A serine at the start of a helix, where proteins of this family typically carry their phosphopantetheine arm, marked one edge of the site on the target, an acyl carrier protein from Plantactinospora. Beside it lay a mixture of hydrophobic and acidic side chains.

Target sequence: MGIRQVSSDDITRQILEFLSAATGGMALAEDQDYIAEGLVNSIQAVELVTRVEQRFGIEVEVEDLDIDNFRTAGRIAAFVRRKRAAVSPDARDG

The starting design was a 64-residue minibinder: NKKKTREELLEELSEFMEEEGMSTESSLIFYFIFSKELKKNPDNYEEIYERFVKQIKKLAKKKQ

In silico complex, binder last:
Amino acid sequence: MGIRQVSSDDITRQILEFLSAATGGMALAEDQDYIAEGLVNSIQAVELVTRVEQRFGIEVEVEDLDIDNFRTAGRIAAFVRRKRAAVSPDARDG
Amino acid sequence: NKKKTREELLEELSEFMEEEGMSTESSLIFYFIFSKELKKNPDNYEEIYERFVKQIKKLAKKKQ
């Protein structure tokens, strides 16, 4: 368990915990396609997106809406890293 | 007011997604994010709708 500032491994591990909660406690691999395996329904998918947004301080935008971004914990982690890079001037003109 | 309401646009998007053959999972995620965008941008409903339609058409091509 890494606690060194949300590193790439730490992001992935947190997402795996979200997936475990969404799938009723399943331990998923980071490259497991839980959508193709039918392990989440549509409501669970929405909840997962919401948890990712809240945990990592990002917002999913229309251009990000592609189920391929969310099929595995590894892909979600990559998406999170991309969104953080895009939001670097963190609401400085709020 | 005389413009389409959030509810009307949500229904239009849902019908469009069904016509495009989107999966239930994708449709609900789109619907959720669209609803959030409409709440955040009450003066830009039509523009936001067009952005979502564009993304949906893009994804529909990938699935074919």

All structures and binding effects described here were computed, and none was measured. Each mutant was compared with the template, the best design up to that point.

The first mutant combined Leu28 to Pro in binder helix 2 with Phe52 to Arg in helix 3, and was predicted to impair binding. Neither it nor the template could be placed reliably on the target, so contacts offered no explanation, although proline often disrupts helices.

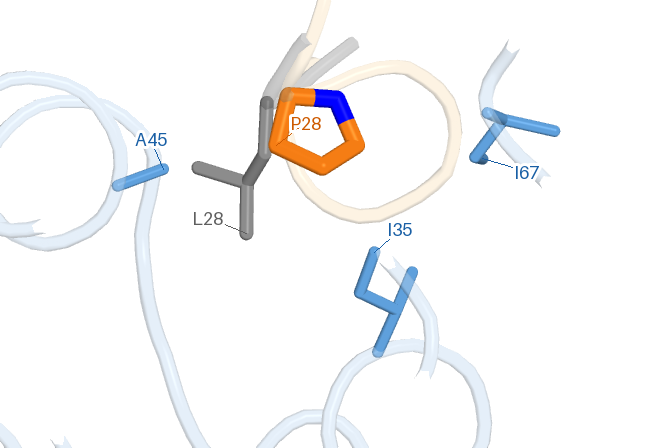
Leu28 to Pro, with the old binder laid onto the new pose, shows the old side chain in gray, the new in orange, and target Ile35, Ala45 and Ile67 in blue. These views use one predicted model apiece and draw its polar contacts as dashes; a bond that most other predictions lack is treated as absent in the text.

Phe30 to Leu, Ile33 to Asn and Gln55 to His together left predicted binding about the same. The binder's placement remained uncertain, and the edits were dropped.

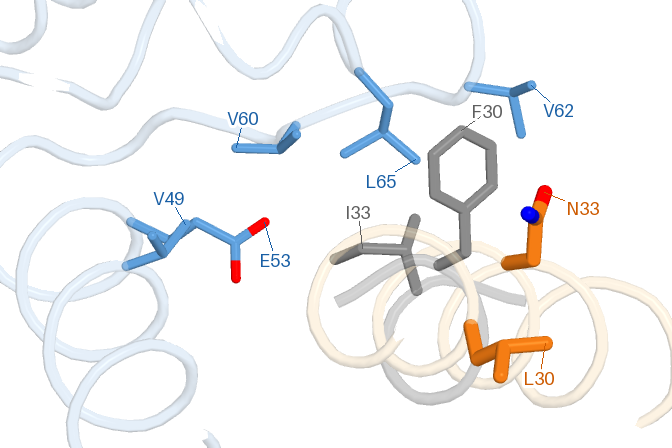
Ile33 to Asn and Phe30 to Leu appear with target Val49, Glu53, Val60, Val62 and Leu65.

Gln55 to Met, in helix 3, was inferior by the score. Again there was no dependable model of the complex to interpret.

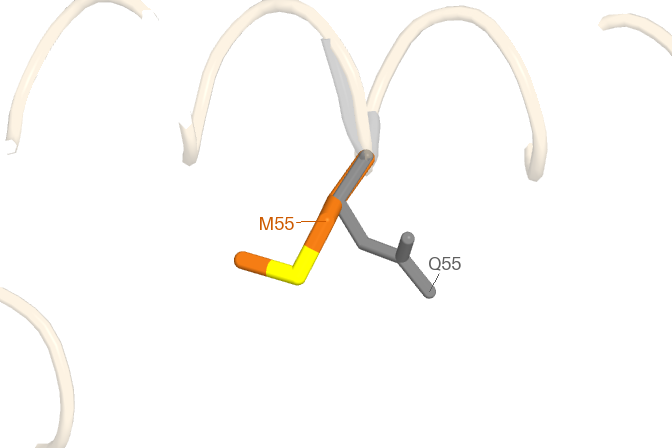
Gln55 to Met is shown with the old binder laid onto the new pose and no target residue near enough to draw.

Lys36 to Arg, in helix 2, was predicted to improve binding. A defined interface emerged, in which Arg36 formed a salt bridge with target Glu53 and a hydrogen bond to the backbone of target Val60. Arginine's broad guanidinium group can engage several acceptors at once, which may have anchored the helix. This mutant became the template.

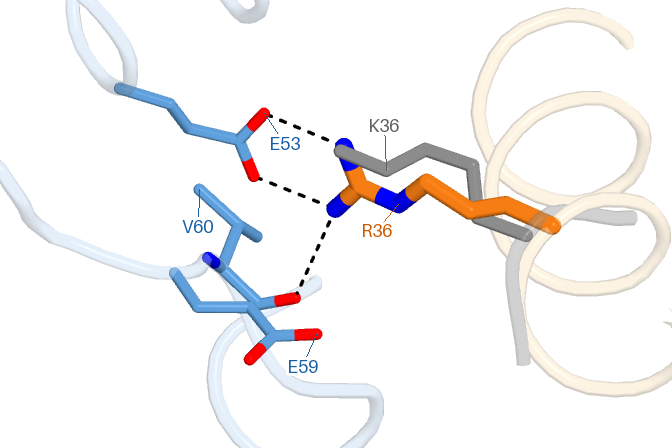
Lys36 to Arg appears with target Glu53, Glu59 and Val60.

Combining Glu25 to Asp, Phe30 to Leu and Lys62 to Gln was predicted to diminish binding. Asp25 gained a hydrogen bond to target Ser42 and Leu30 still touched target Leu65, but binder Phe52 no longer did. Gln62 gave up lysine's salt bridges to target Asp66 and Asp68, a plausible cost that this combination could not isolate.

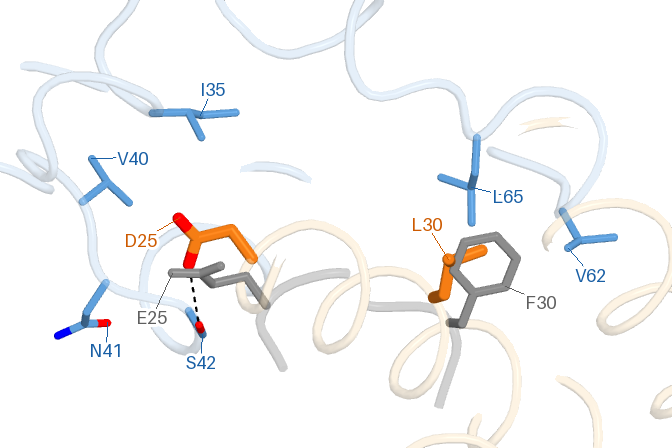
Glu25 to Asp and Phe30 to Leu are drawn with target residues including Ser42 and Leu65.

Leu59 to Ser, in helix 3, was predicted to impair binding. Leucine had rested against target Asp66, whereas serine made no lasting contact, probably because it was too short.

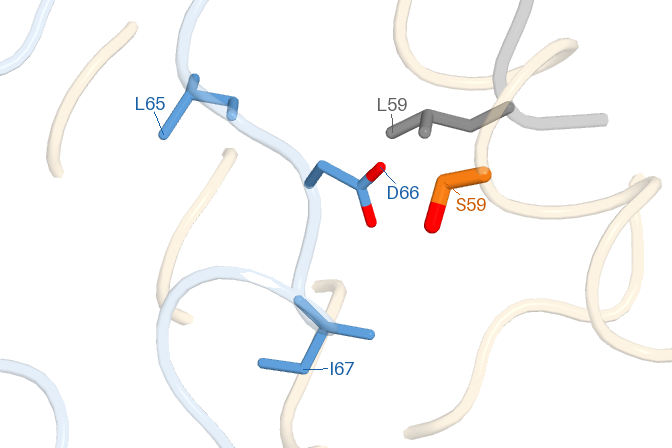
Leu59 to Ser appears with target Leu65, Asp66 and Ile67.

Glu25 to Ile, early in helix 2, was superior by the score and was kept. Both side chains lay against target Ser42, but binder Phe32 now also reached target Thr50. Replacing a carboxylate with a hydrocarbon may have suited a target that was acidic overall and partly hydrophobic near this serine.

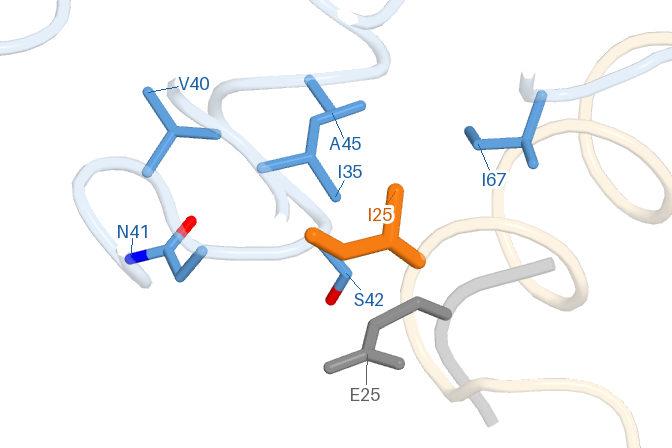
Glu25 to Ile is shown among target Ile35, Val40, Asn41, Ser42 and Ala45.

Phe52 to Leu was predicted to diminish binding. The ring had covered target Val62 and Leu65, while leucine reached only Val62. Binder Ile33 and Gln55 picked up contacts nearby, but these apparently did not replace the broad aromatic surface.

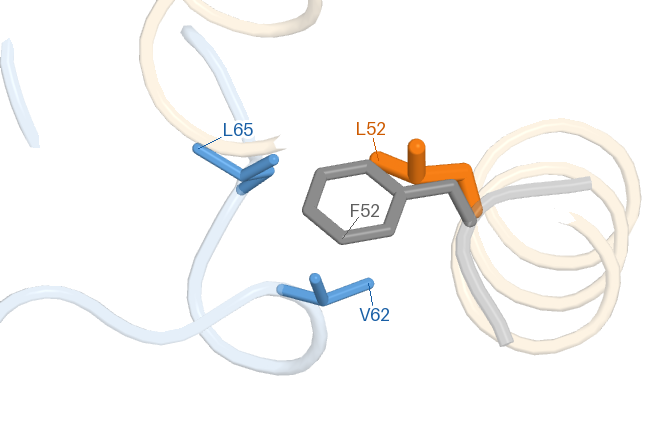
Phe52 to Leu appears with target Val62 and Leu65.

A mutant with Ile25 to Tyr, Arg51 to Ser and Leu59 to Met was about level with the template by the score. Tyr25 spread beyond target Ser42 onto Ile35, Val40, Asn41 and Ala45, and hydrogen-bonded to the Val40 backbone. Ser51, however, lost arginine's salt bridge to target Glu63 and only grazed target Val62, while Met59 preserved the contact with target Asp66. Gains and losses may have cancelled, and the template stood.

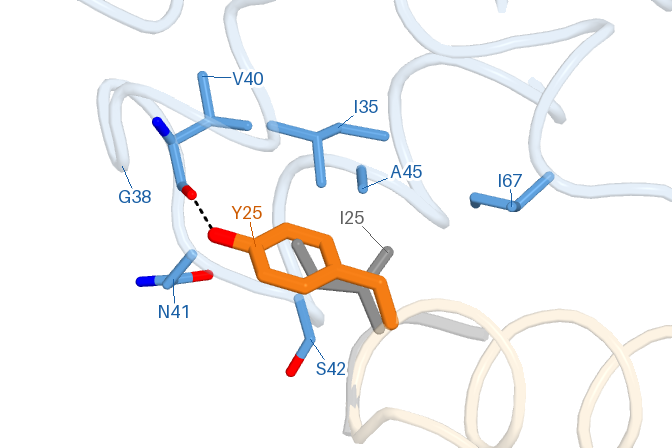
Ile25 to Tyr is drawn with target Ile35, Val40, Asn41, Ser42 and Ala45.

Pairing Lys2 to Pro with Leu28 to Ala was predicted to boost binding. Binder position 2, in a loop, had no steady contact before or after. Leu28 had touched target Ser42, Ile43 and Val46, and alanine retained only Ser42. Yet binder Ile25 now reached target Ile35 and Ala45, and binder Ile29 met target Val49, suggesting that a smaller side chain let its neighbors settle closer. Both edits entered the template.

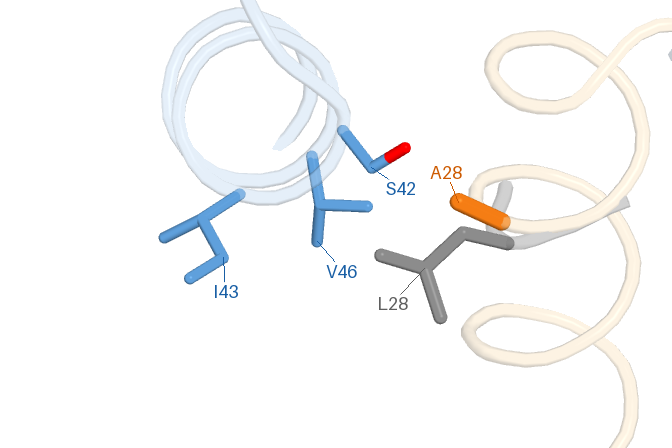
Leu28 to Ala appears with target Ser42, Ile43 and Val46.

Ile25 to Leu, Phe32 to Met and Leu59 to Lys gave a mutant far inferior by the score. Leu25 traded target Asn41 and Ser42 for Val40, and Met32 traded target Thr50 for Val49. New salt bridges, from Lys59 to target Asp66 and from binder Arg36 to target Glu59, did not compensate. Losing the stiffer shapes of isoleucine and phenylalanine may have loosened the fit of helix 2.

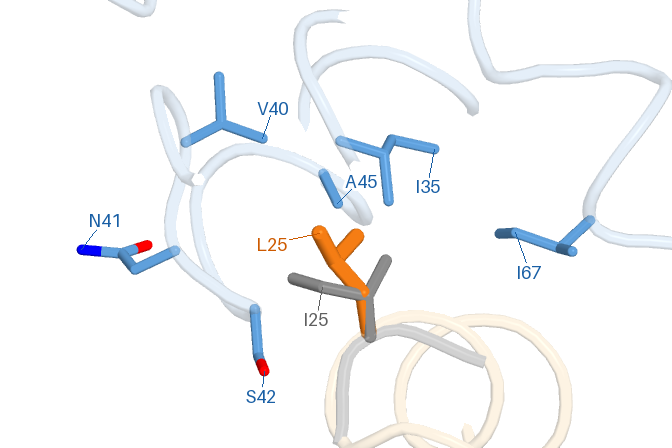
Ile25 to Leu is shown with target Ile35, Val40, Asn41, Ser42 and Ala45.

Ile25 to Leu, this time with Ala28 to Tyr and Phe52 to Asn, was predicted to impair binding severely. Leu25 kept target Ala45 and gained Ile67 but left Ile35, Asn41 and Ser42. Tyr28 still touched only target Ser42 despite its bulk, Asn52 lost target Leu65, and binder Ile29 parted from target Val49. Leu25 was common to this mutant and the previous one, but crowding at position 28 or loss of the ring at 52 could equally have mattered.

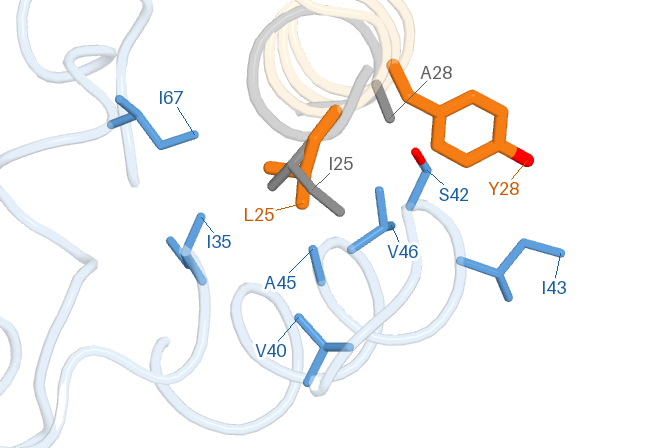
Ile25 to Leu and Ala28 to Tyr appear with target residues including Ile35, Ser42, Ala45 and Ile67.

Glu12 to Asp, Lys40 to Arg and Tyr45 to Arg were together predicted to improve binding, and all were retained. Arg40 preserved lysine's salt bridge with target Glu59, while binder positions 12 and 45 stayed off the interface. Binder Glu37 no longer sat close to target Glu59. Reduced repulsion and a more positive binder may have helped, though the contacts did not settle the cause.

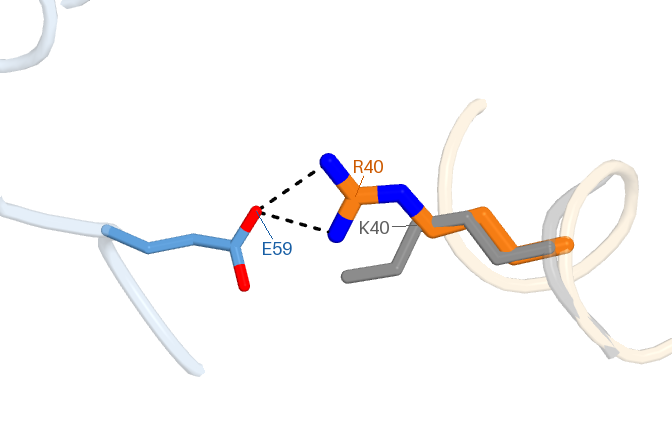
Lys40 to Arg is drawn with target Glu59.

Ile29 to Leu made no appreciable difference to predicted binding and was not adopted. Leucine kept the contact with target Val49 and added Val46, so either aliphatic shape seemed acceptable there.

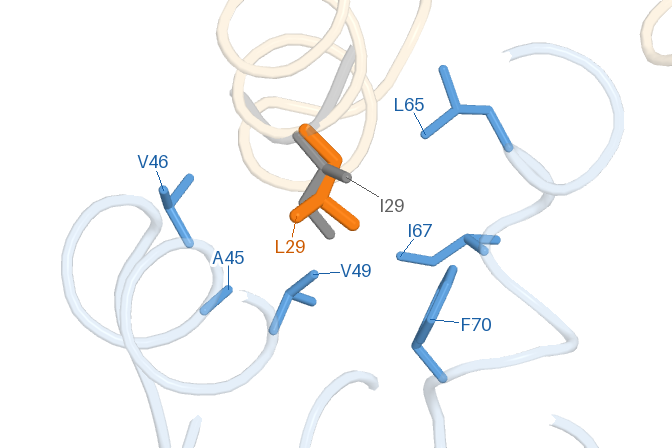
Ile29 to Leu appears with target residues including Ala45, Val46 and Val49.

The mutant carrying Ile33 to Tyr, Lys58 to Tyr and Lys63 to Ala was superior by the score and became the template. Tyr33 kept isoleucine's contacts with target Val60 and Leu65, extended to Val49 and Glu53, and hydrogen-bonded to that glutamate. A ring tipped with a hydroxyl suits such a boundary between hydrophobic and acidic surface, although its contribution was not isolated. Binder position 58 remained out of contact, and binder Ile29 lost target Val49. Ala63 shed both a salt bridge to target Asp68, which binder Lys62 took over, and a likely repulsion from target Arg71.

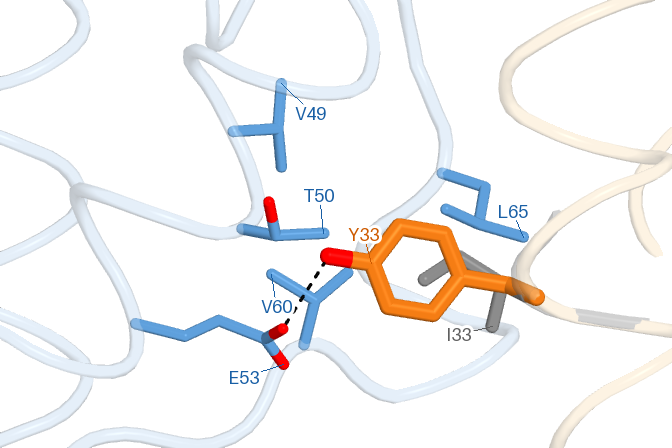
Ile33 to Tyr is shown with target Val49, Thr50, Glu53, Val60 and Leu65.

Phe30 to Leu on its own left predicted binding essentially unchanged, and the template kept phenylalanine. Either residue lay against target Leu65, suggesting that this contact did not require a ring. Binder Glu37 also returned to the vicinity of target Glu59 without evident cost.

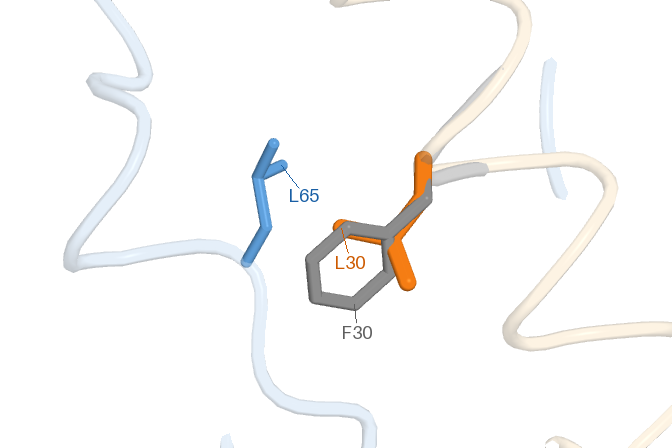
Phe30 to Leu appears with target Leu65.

Tyr33 to His, Phe52 to Ser and Leu59 to Ile were jointly predicted to diminish binding. His33 left target Val49 and Glu53 for Glu61 and Val62, and hydrogen-bonded to the target Val60 backbone, which binder Arg36 released. Ser52 lost target Leu65 and scarcely reached Val62, binder Phe32 lost target Thr50, and Ile59 stayed against target Asp66. The smaller side chains at 33 and 52 were thus the likelier causes.

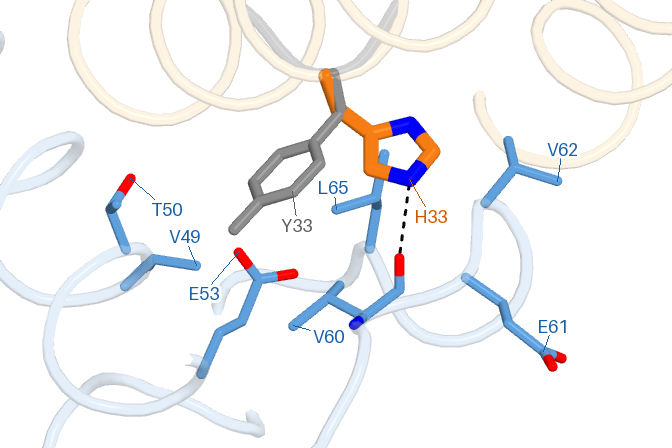
Tyr33 to His is drawn with target residues including Val49, Glu53, Val60, Glu61 and Val62.

The best design overall was therefore the template that had acquired Tyr33, Tyr58 and Ala63, in addition to Pro2, Asp12, Ile25, Ala28, Arg36, Arg40 and Arg45. It was far superior to the starting design by the score, and its interface was modelled with confidence.

Final sequence: NPKKTREELLEDLSEFMEEEGMSTISSAIFYFYFSRELKRNPDNREEIYERFVKQIKYLAKKAQ

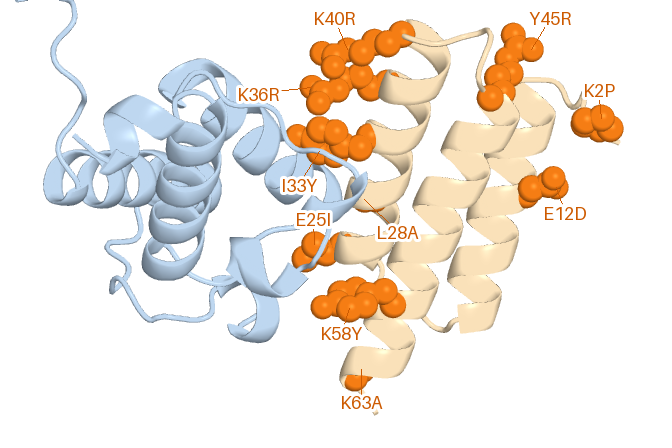
The whole final complex shows the target in pale blue and the binder in pale orange, with side chains that differ from the start as orange spheres.

For this target, the predictions favored a hydrophobic face on binder helices 2 and 3, bordered by positive charge. Single edits supported Arg36 against target Glu53 and the Val60 backbone, Ile25 beside target Ser42, the Phe52 ring across target Val62 and Leu65, and the bulk of Leu59 against target Asp66. Combined edits pointed less directly to a small residue at binder position 28, phenylalanine at 32 over target Val46 and Thr50, and tyrosine at 33 reaching target Glu53. Binder Arg40, Arg51 and Lys62 completed the border, pairing with target Glu59, Glu63, and Asp66 and Asp68, respectively, while binder positions 29 and 30 tolerated leucine.

The predictions disfavored shrinking binder residues 52 or 59 and leaving an acid at 25. On the weaker evidence of combinations, they also argued against leucine at 25, proline or bulk at 28, and loss of the charge at 62. Added salt bridges and hydrogen bonds did not rescue predicted binding in mutants whose hydrophobic fit had been disturbed.